# Nanobody design review: a C-type lysozyme inhibitor domain

The starting design was a 126-residue nanobody (VHH) with no confidently modelled position on its target, a C-type lysozyme inhibitor domain-containing protein from Metallibacterium scheffleri. All structures and binding outcomes here are computed, with no measured affinities behind them.

Target sequence: MRVDWADNRCAAQTGVGTAKFIWQVAQPVKGSTELYVRSPPGPQTLFAAGGQQGSAVTGAWVQAGQEFTLRTHDGRELAIVRMRYTPCQ

Starting nanobody: EVQLVESGGGLVQPGGSLRLSCAASGRTSSLYTMAWFRQAPGQEREFVAGILLSYDTPLYADSVRGRFTNSRDNSKNTLYLQMNSLRAEDTAVYYCAASDREPGVALGGGPGFDYWGQGTLVTVSS

Backbone model:
Amino acid sequence: MRVDWADNRCAAQTGVGTAKFIWQVAQPVKGSTELYVRSPPGPQTLFAAGGQQGSAVTGAWVQAGQEFTLRTHDGRELAIVRMRYTPCQ
Amino acid sequence: EVQLVESGGGLVQPGGSLRLSCAASGRTSSLYTMAWFRQAPGQEREFVAGILLSYDTPLYADSVRGRFTNSRDNSKNTLYLQMNSLRAEDTAVYYCAASDREPGVALGGGPGFDYWGQGTLVTVSS
């Protein structure tokens, strides 16, 4: 799973932003793949879904430290990403 | 173009049940996802339940899992939402939404959905 800030957010502009997620699962999946978000230690919330592959653009609510987990419909964890602000250029 | 028409909203007591319908018309063969969203007064619109049409797999927000069930009529392009064990916090305007975007759709406030119905009000009150 790959993630980038869609609004070019960087470390000098803290707060909330927009992110783009792209994923492709190498192993065959039955049913959906599901992307969950949480602000640790809080609960996970279903944010996006796809199939063998997917992409999603968030609204302007993503913060550094939020955790995005890709799972199969039956609950198998495929990937996890913790959001970080990138250095400004 | 796709048109979505919701029906089945109403007033119900806590613990009661309702069945919402969403009839889709127009270029429905291009759709990849159908979903239900809801919005209570003063709240952001939130995802309730959906289905990825190619995978025929239902998706549920955690707040409704086990209580609400999605289903489809294969011949009518109609999405149903069976709502059981209703609670006061389920009170909202319920919207049907659809997306013709290929796999992967953001489910949050619905930015990946281009087609929306007018909504149907569900009130759960003692």

Numbering runs sequentially along each chain, without an antibody scheme. Edits always refer to the binder, and each candidate was compared with the parent, the best design up to that point.

## 1. Leu59Lys

Leu59, in CDR2, had no reliable contacts when it was replaced by a positively charged lysine. Under this edit, predicted affinity moved downward. The candidate also lacked a credible pose, so contacts could not explain the loss, and the parent stayed.

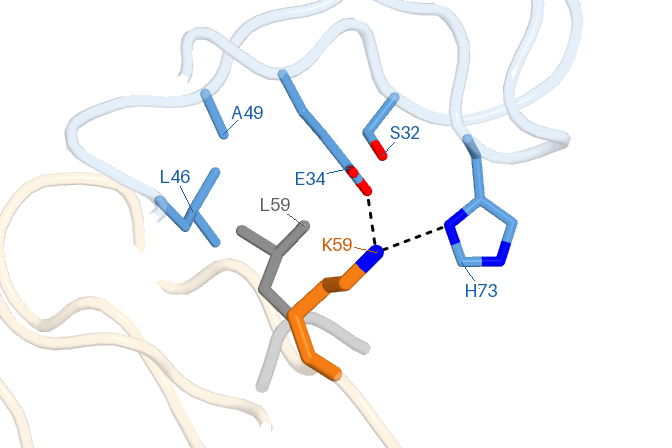
Leu59Lys with target Ser32, Glu34, Leu46, Ala49 and His73; the old side chain is gray, the new one orange and the target's residues blue. In every panel, a dashed line is a polar contact in that particular model; some don't hold up in repeat predictions, and the text doesn't count them.

## 2. Tyr55Phe

Tyr55, another CDR2 residue without established partners, lost its hydroxyl. Predicted binding went down, and the edit was dropped. The hydroxyl may have been useful, but the uncertain pose could not show how.

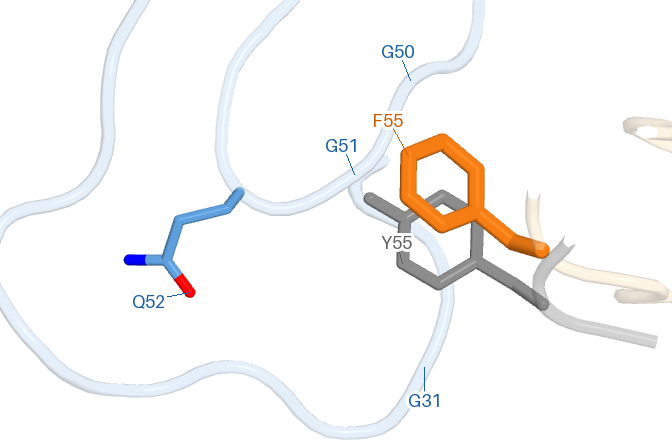
Tyr55Phe with target Gly31, Gly50, Gly51 and Gln52.

## 3. Tyr55Ile

Here the tyrosine gave way to a smaller, branched hydrocarbon. The variant's modelled grip was looser than the parent's. Its placement remained unresolved, and isoleucine was not kept.

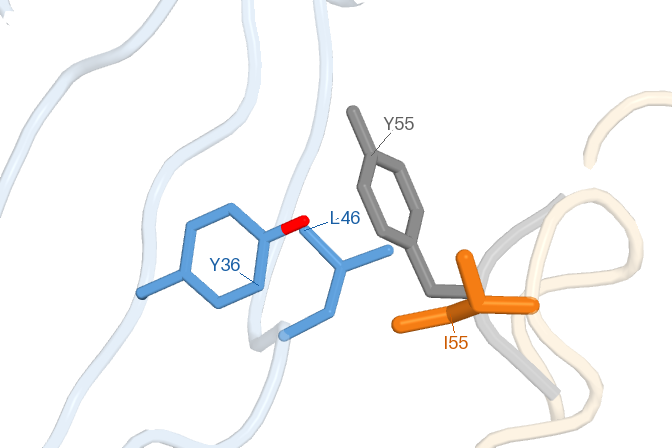
Tyr55Ile with target Tyr36 and Leu46, the old binder laid onto the new pose.

## 4. Tyr55Pro

Proline at the same position removed both the aromatic ring and the backbone NH. The candidate was predicted to bind less tightly and was set aside. Proline may have constrained CDR2 unfavorably, though there was no dependable pose to check.

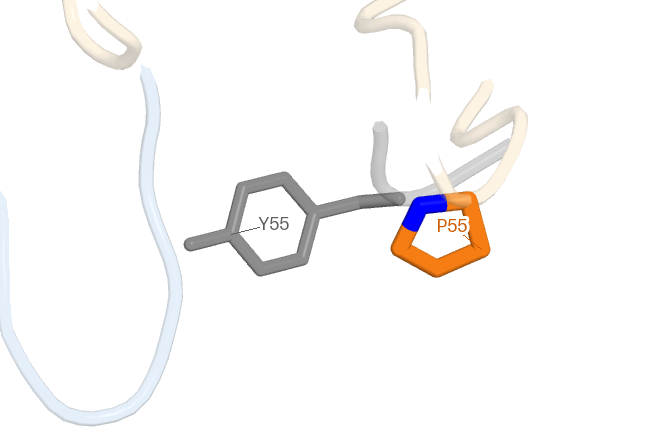
Tyr55Pro, the old binder laid onto the new pose, with no target residue close enough to draw.

## 5. Pro103Leu and Pro111Met

Two CDR3 prolines, neither with known contacts, became flexible hydrophobic residues. Under these edits, predicted affinity hardly moved. The binder still found no settled position, and the parent stayed.

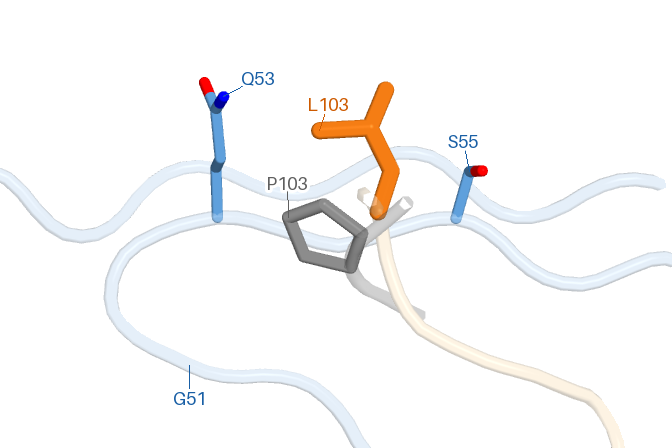
Pro103Leu with target Gly51, Gln53 and Ser55.

## 6. Leu59Asn

CDR2 Leu59 was exchanged for a small, neutral amide. Computed binding went down, again without a trustworthy pose, and leucine was retained. Together with the lysine result, this suggested a preference for a nonpolar side chain.

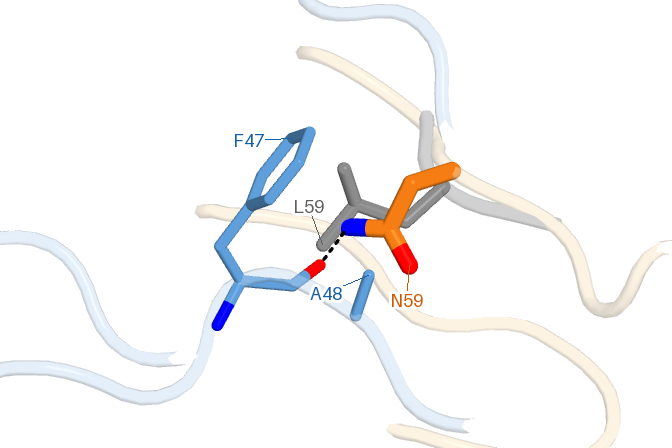
Leu59Asn with target Phe47 and Ala48, the old binder laid onto the new pose.

## 7. Tyr55Arg and Gly104Val

This candidate put a positive charge in CDR2 and a branched side chain in CDR3, where neither old residue had defined contacts. Its expected grip was looser, and the parent stayed. No convincing pose emerged, and the two edits' effects could not be separated.

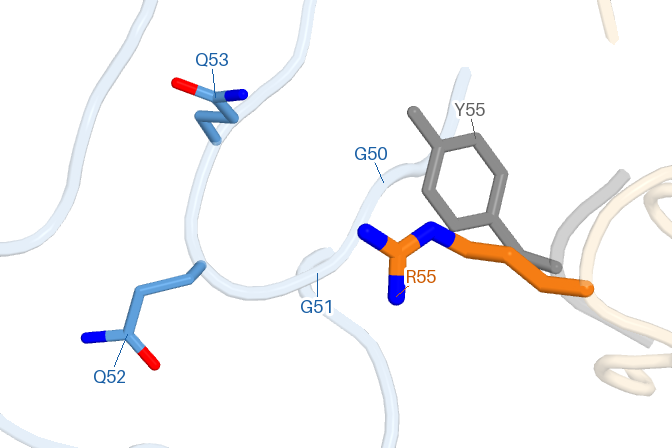
Tyr55Arg with target Gly50, Gly51, Gln52 and Gln53, the old binder laid onto the new pose.

## 8. Tyr55Trp

CDR2 Tyr55 was enlarged to tryptophan. The prediction again fell below the parent, with placement still uncertain, so tyrosine remained. Since phenylalanine had also lost ground, an aromatic ring alone appeared insufficient.

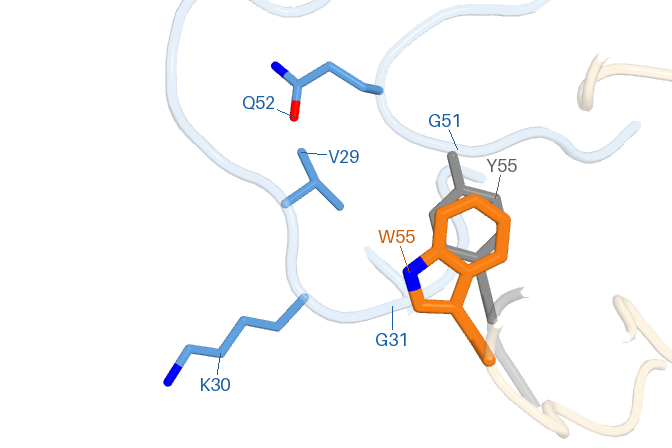
Tyr55Trp with target Val29, Lys30, Gly31, Gly51 and Gln52.

## 9. Gly108Arg

Gly108, a CDR3 residue with no assignable partners, received a long, charged side chain. Under Gly108Arg, predicted affinity moved upward, and the candidate became the parent.

A defined pose now appeared. Arg108 formed a backbone-to-backbone hydrogen bond with target Phe47 and packed against target Phe47 and Trp61. Arginine's aliphatic stem and flat guanidinium group both suit aromatic surfaces, which probably helped anchor the loop.

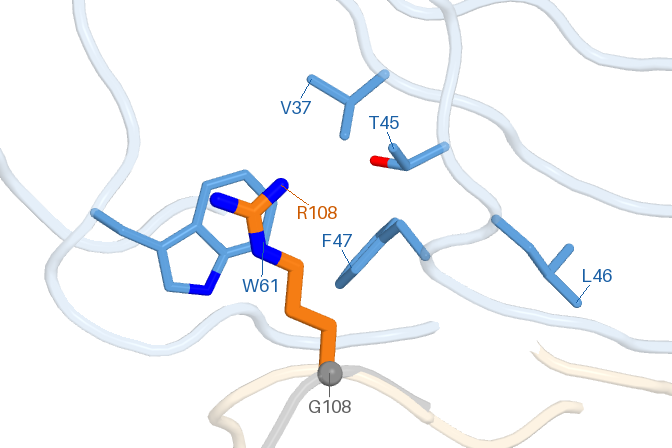
Gly108Arg with target Val37, Thr45, Leu46, Phe47 and Trp61.

## 10. Gly104Tyr and Ala106Trp

Two small CDR3 residues became large aromatics. Gly104 had grazed target Ala49, Gly50, Gly54 and Ser55, while Ala106 had rested on target Phe47. Predicted binding went down, and the pair was discarded. The pose became uncertain again, perhaps through crowding, although neither edit could be singled out.

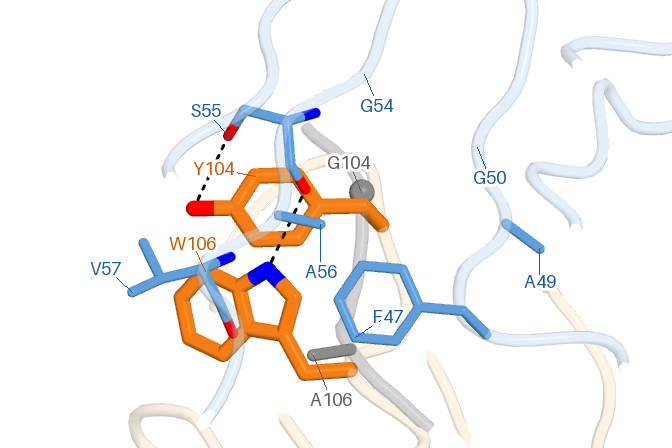
Ala106Trp and Gly104Tyr with target Phe47, Ala49, Gly50 and Gly54 through Val57.

## 11. Arg108Ser

Arg108, which lay against target Phe47 and Trp61 and bonded to the former's backbone, was shortened to serine. The modelled grip loosened, so arginine stayed.

The defined pose disappeared. Serine and glycine can both make backbone hydrogen bonds, yet neither secured a pose here, suggesting that arginine's side chain held the loop in place.

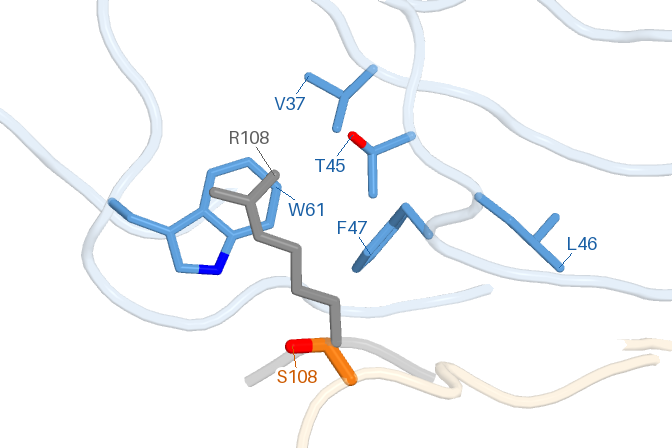
Arg108Ser with target Val37, Thr45, Leu46, Phe47 and Trp61.

## 12. Pro58Lys and Gly110Gln

CDR2 Pro58 had only brushed target His73, and CDR3 Gly110 had lightly touched target Val57, Thr58 and Gly59. With both replaced, predicted binding was essentially indistinguishable from the parent's, and neither edit was kept.

Lys58 remained marginal to target His73. Gln110 made a backbone hydrogen bond with target Val57, but this brought no evident net benefit.

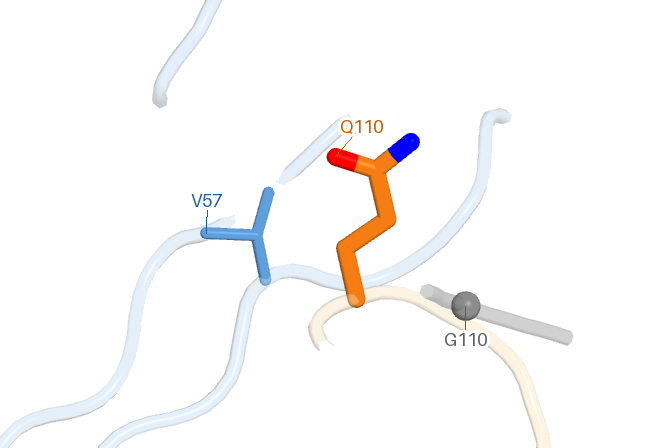
Gly110Gln with target Val57, the old binder laid onto the new pose.

## 13. Pro103Val and Gly104Val

In CDR3, Pro103 had packed against target Gln53 and Gly54, beside the lightly engaged Gly104. Both became valine. Under these edits, predicted affinity rose sharply, and the candidate became the parent.

The pose shifted. Val103 only skimmed target Ala49 and Ser55, while Val104 took over from binder Val105 the backbone hydrogen bond to target Ala49. Binder Ala106 traded its packing on target Phe47 for a backbone bond to it and packing on target Leu46. Binder Leu107 moved from target Ala48 to Thr45.

Valine favors extended backbones, so the pair plausibly helped CDR3 align with this target strand in a new register. Neither edit was tested alone, so the credit belonged to the pair.

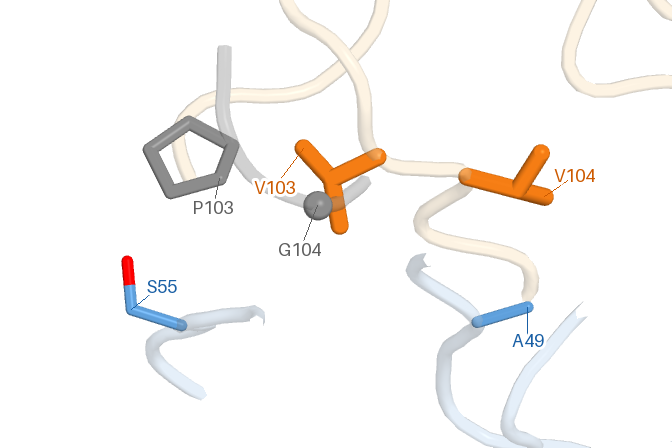
Pro103Val and Gly104Val with target Ala49 and Ser55, the old binder laid onto the new pose.

## 14. Val105Gly

CDR3 Val105, in glancing contact with target Phe47, Ala48 and Ala56, lost its side chain. Computed binding dropped steeply, and the edit was rejected.

No reliable pose survived. Such light contacts hardly explained so large a loss; more likely, valine also kept the loop extended, whereas glycine left it too flexible.

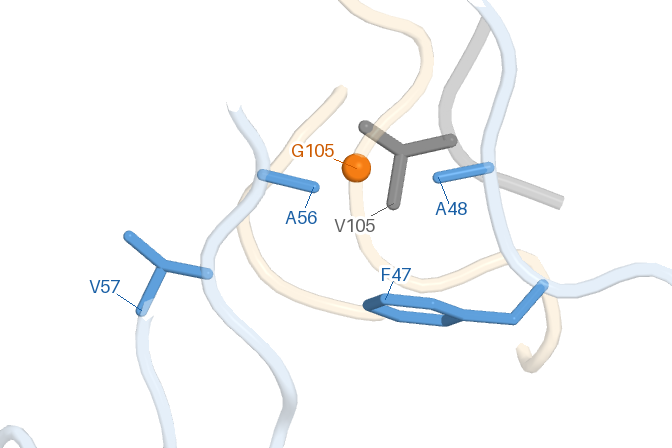
Val105Gly with target Phe47, Ala48, Ala56 and Val57.

## 15. Leu52Ile

CDR2 Leu52, which sat against target Ser32, Ala49 and Gly50, became its isomer isoleucine. The variant's predicted grip was far looser, and leucine stayed.

Ile52 still met target Ala49 and Gly50 but lost Ser32. In CDR3, Ala106 gained packing on target Phe47 while Leu107 lost it, and the backbone bonds from Arg108 to target Gly59 and from Gly110 to target Val57 disappeared. Branching nearer the backbone may have altered the fit enough to unseat that loop.

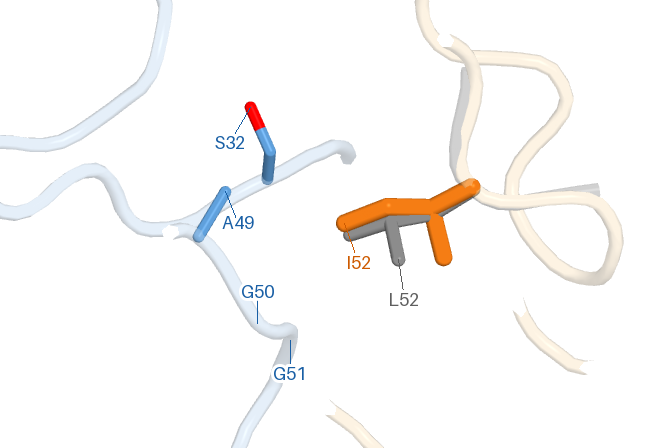
Leu52Ile with target Ser32, Ala49, Gly50 and Gly51.

## 16. Ala106Phe

CDR3 Ala106, packed on target Leu46 and backbone-bonded to target Phe47, gained a phenyl ring. The candidate was predicted to bind more tightly and became the parent.

Phe106 kept the bond and covered target Leu46, Phe47, Ala48 and Ala49, so the gain probably came from burying more nonpolar surface. The earlier tryptophan here had come with another edit and a different pose, making it a poor comparison.

Elsewhere, binder Val103 reached target Trp23, and binder Leu59 moved from target Ala49 to Leu46. Binder Tyr55 gained packing on target Ser32 but lost a hydrogen bond to the target Gln52 backbone, and binder Leu52 left target Gly50.

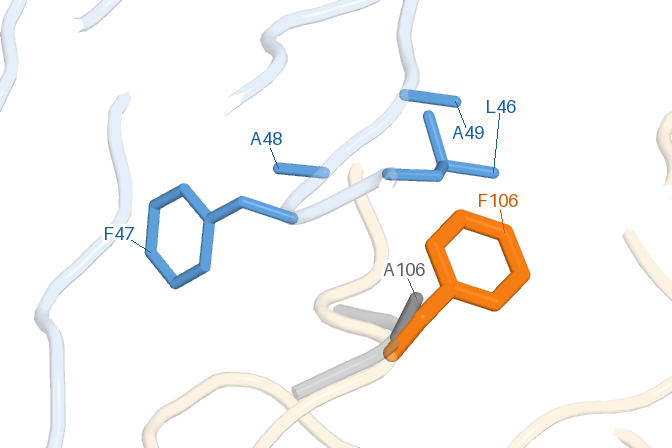
Ala106Phe with target Leu46, Phe47, Ala48 and Ala49.

## 17. Gly110His

CDR3 Gly110, backbone-bonded to target Val57, became histidine. Under this edit, predicted affinity stayed about level, and the parent was retained. His110 made the same bond, and its ring apparently added nothing useful.

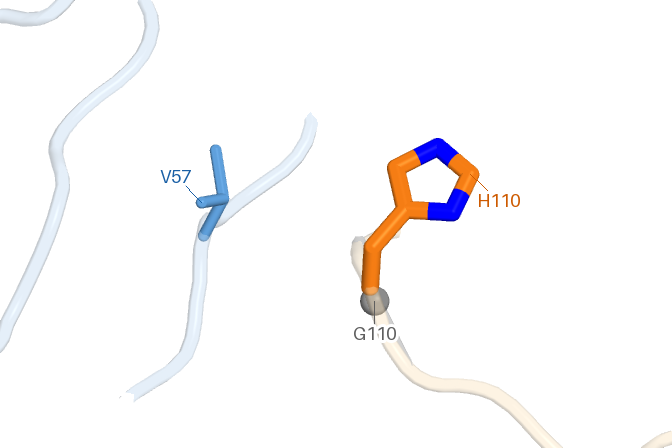
Gly110His with target Val57.

## The resulting design

Candidate 16 was the best overall, carrying Pro103Val, Gly104Val, Ala106Phe and Gly108Arg. It had a confidently modelled interface and was predicted to bind far better than the start.

Final nanobody: EVQLVESGGGLVQPGGSLRLSCAASGRTSSLYTMAWFRQAPGQEREFVAGILLSYDTPLYADSVRGRFTNSRDNSKNTLYLQMNSLRAEDTAVYYCAASDREVVVFLRGGPGFDYWGQGTLVTVSS

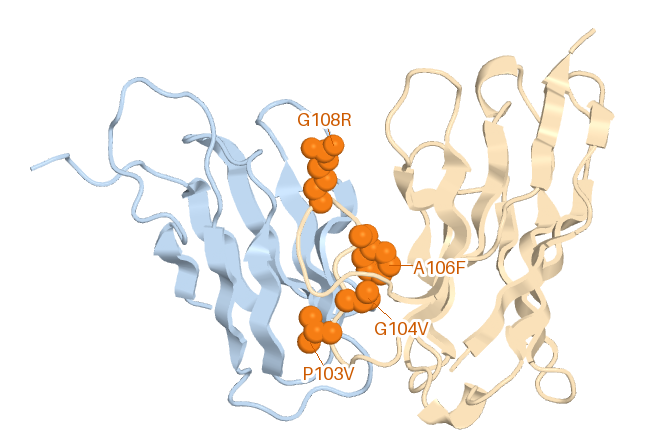
The whole final complex, with the target pale blue, the binder pale orange and side chains that differ from the start as orange spheres.

## What this target wants

The predictions favored an extended CDR3 running along target Thr45 to Ala49. Backbone hydrogen bonds joined binder Val104 to target Ala49, Phe106 to target Phe47, Arg108 to target Gly59 and Gly110 to target Val57.

The favored binder side chains were valines at 103 to 105, a phenyl ring at 106 and a long arginine at 108 against target Trp61. Binder Leu107, never varied, packed on target Thr45, Phe47 and Trp61. Position 110 contributed through its backbone and tolerated larger residues without gain.

In CDR2, the models preferred leucine's shape at 52, against target Ser32 and Ala49. They also favored Tyr55, which ended against target Gly31 and Ser32, and Leu59, against target Glu34 and Leu46, though both were varied only before a pose emerged. Binder Thr57 on target His73 and framework Phe47 on target Leu46 went untested.

The predictions argued against glycine at binder position 105, small residues at 108, isoleucine at 52, polar residues at 59, replacing Tyr55, and combining bulky aromatics at 104 and 106.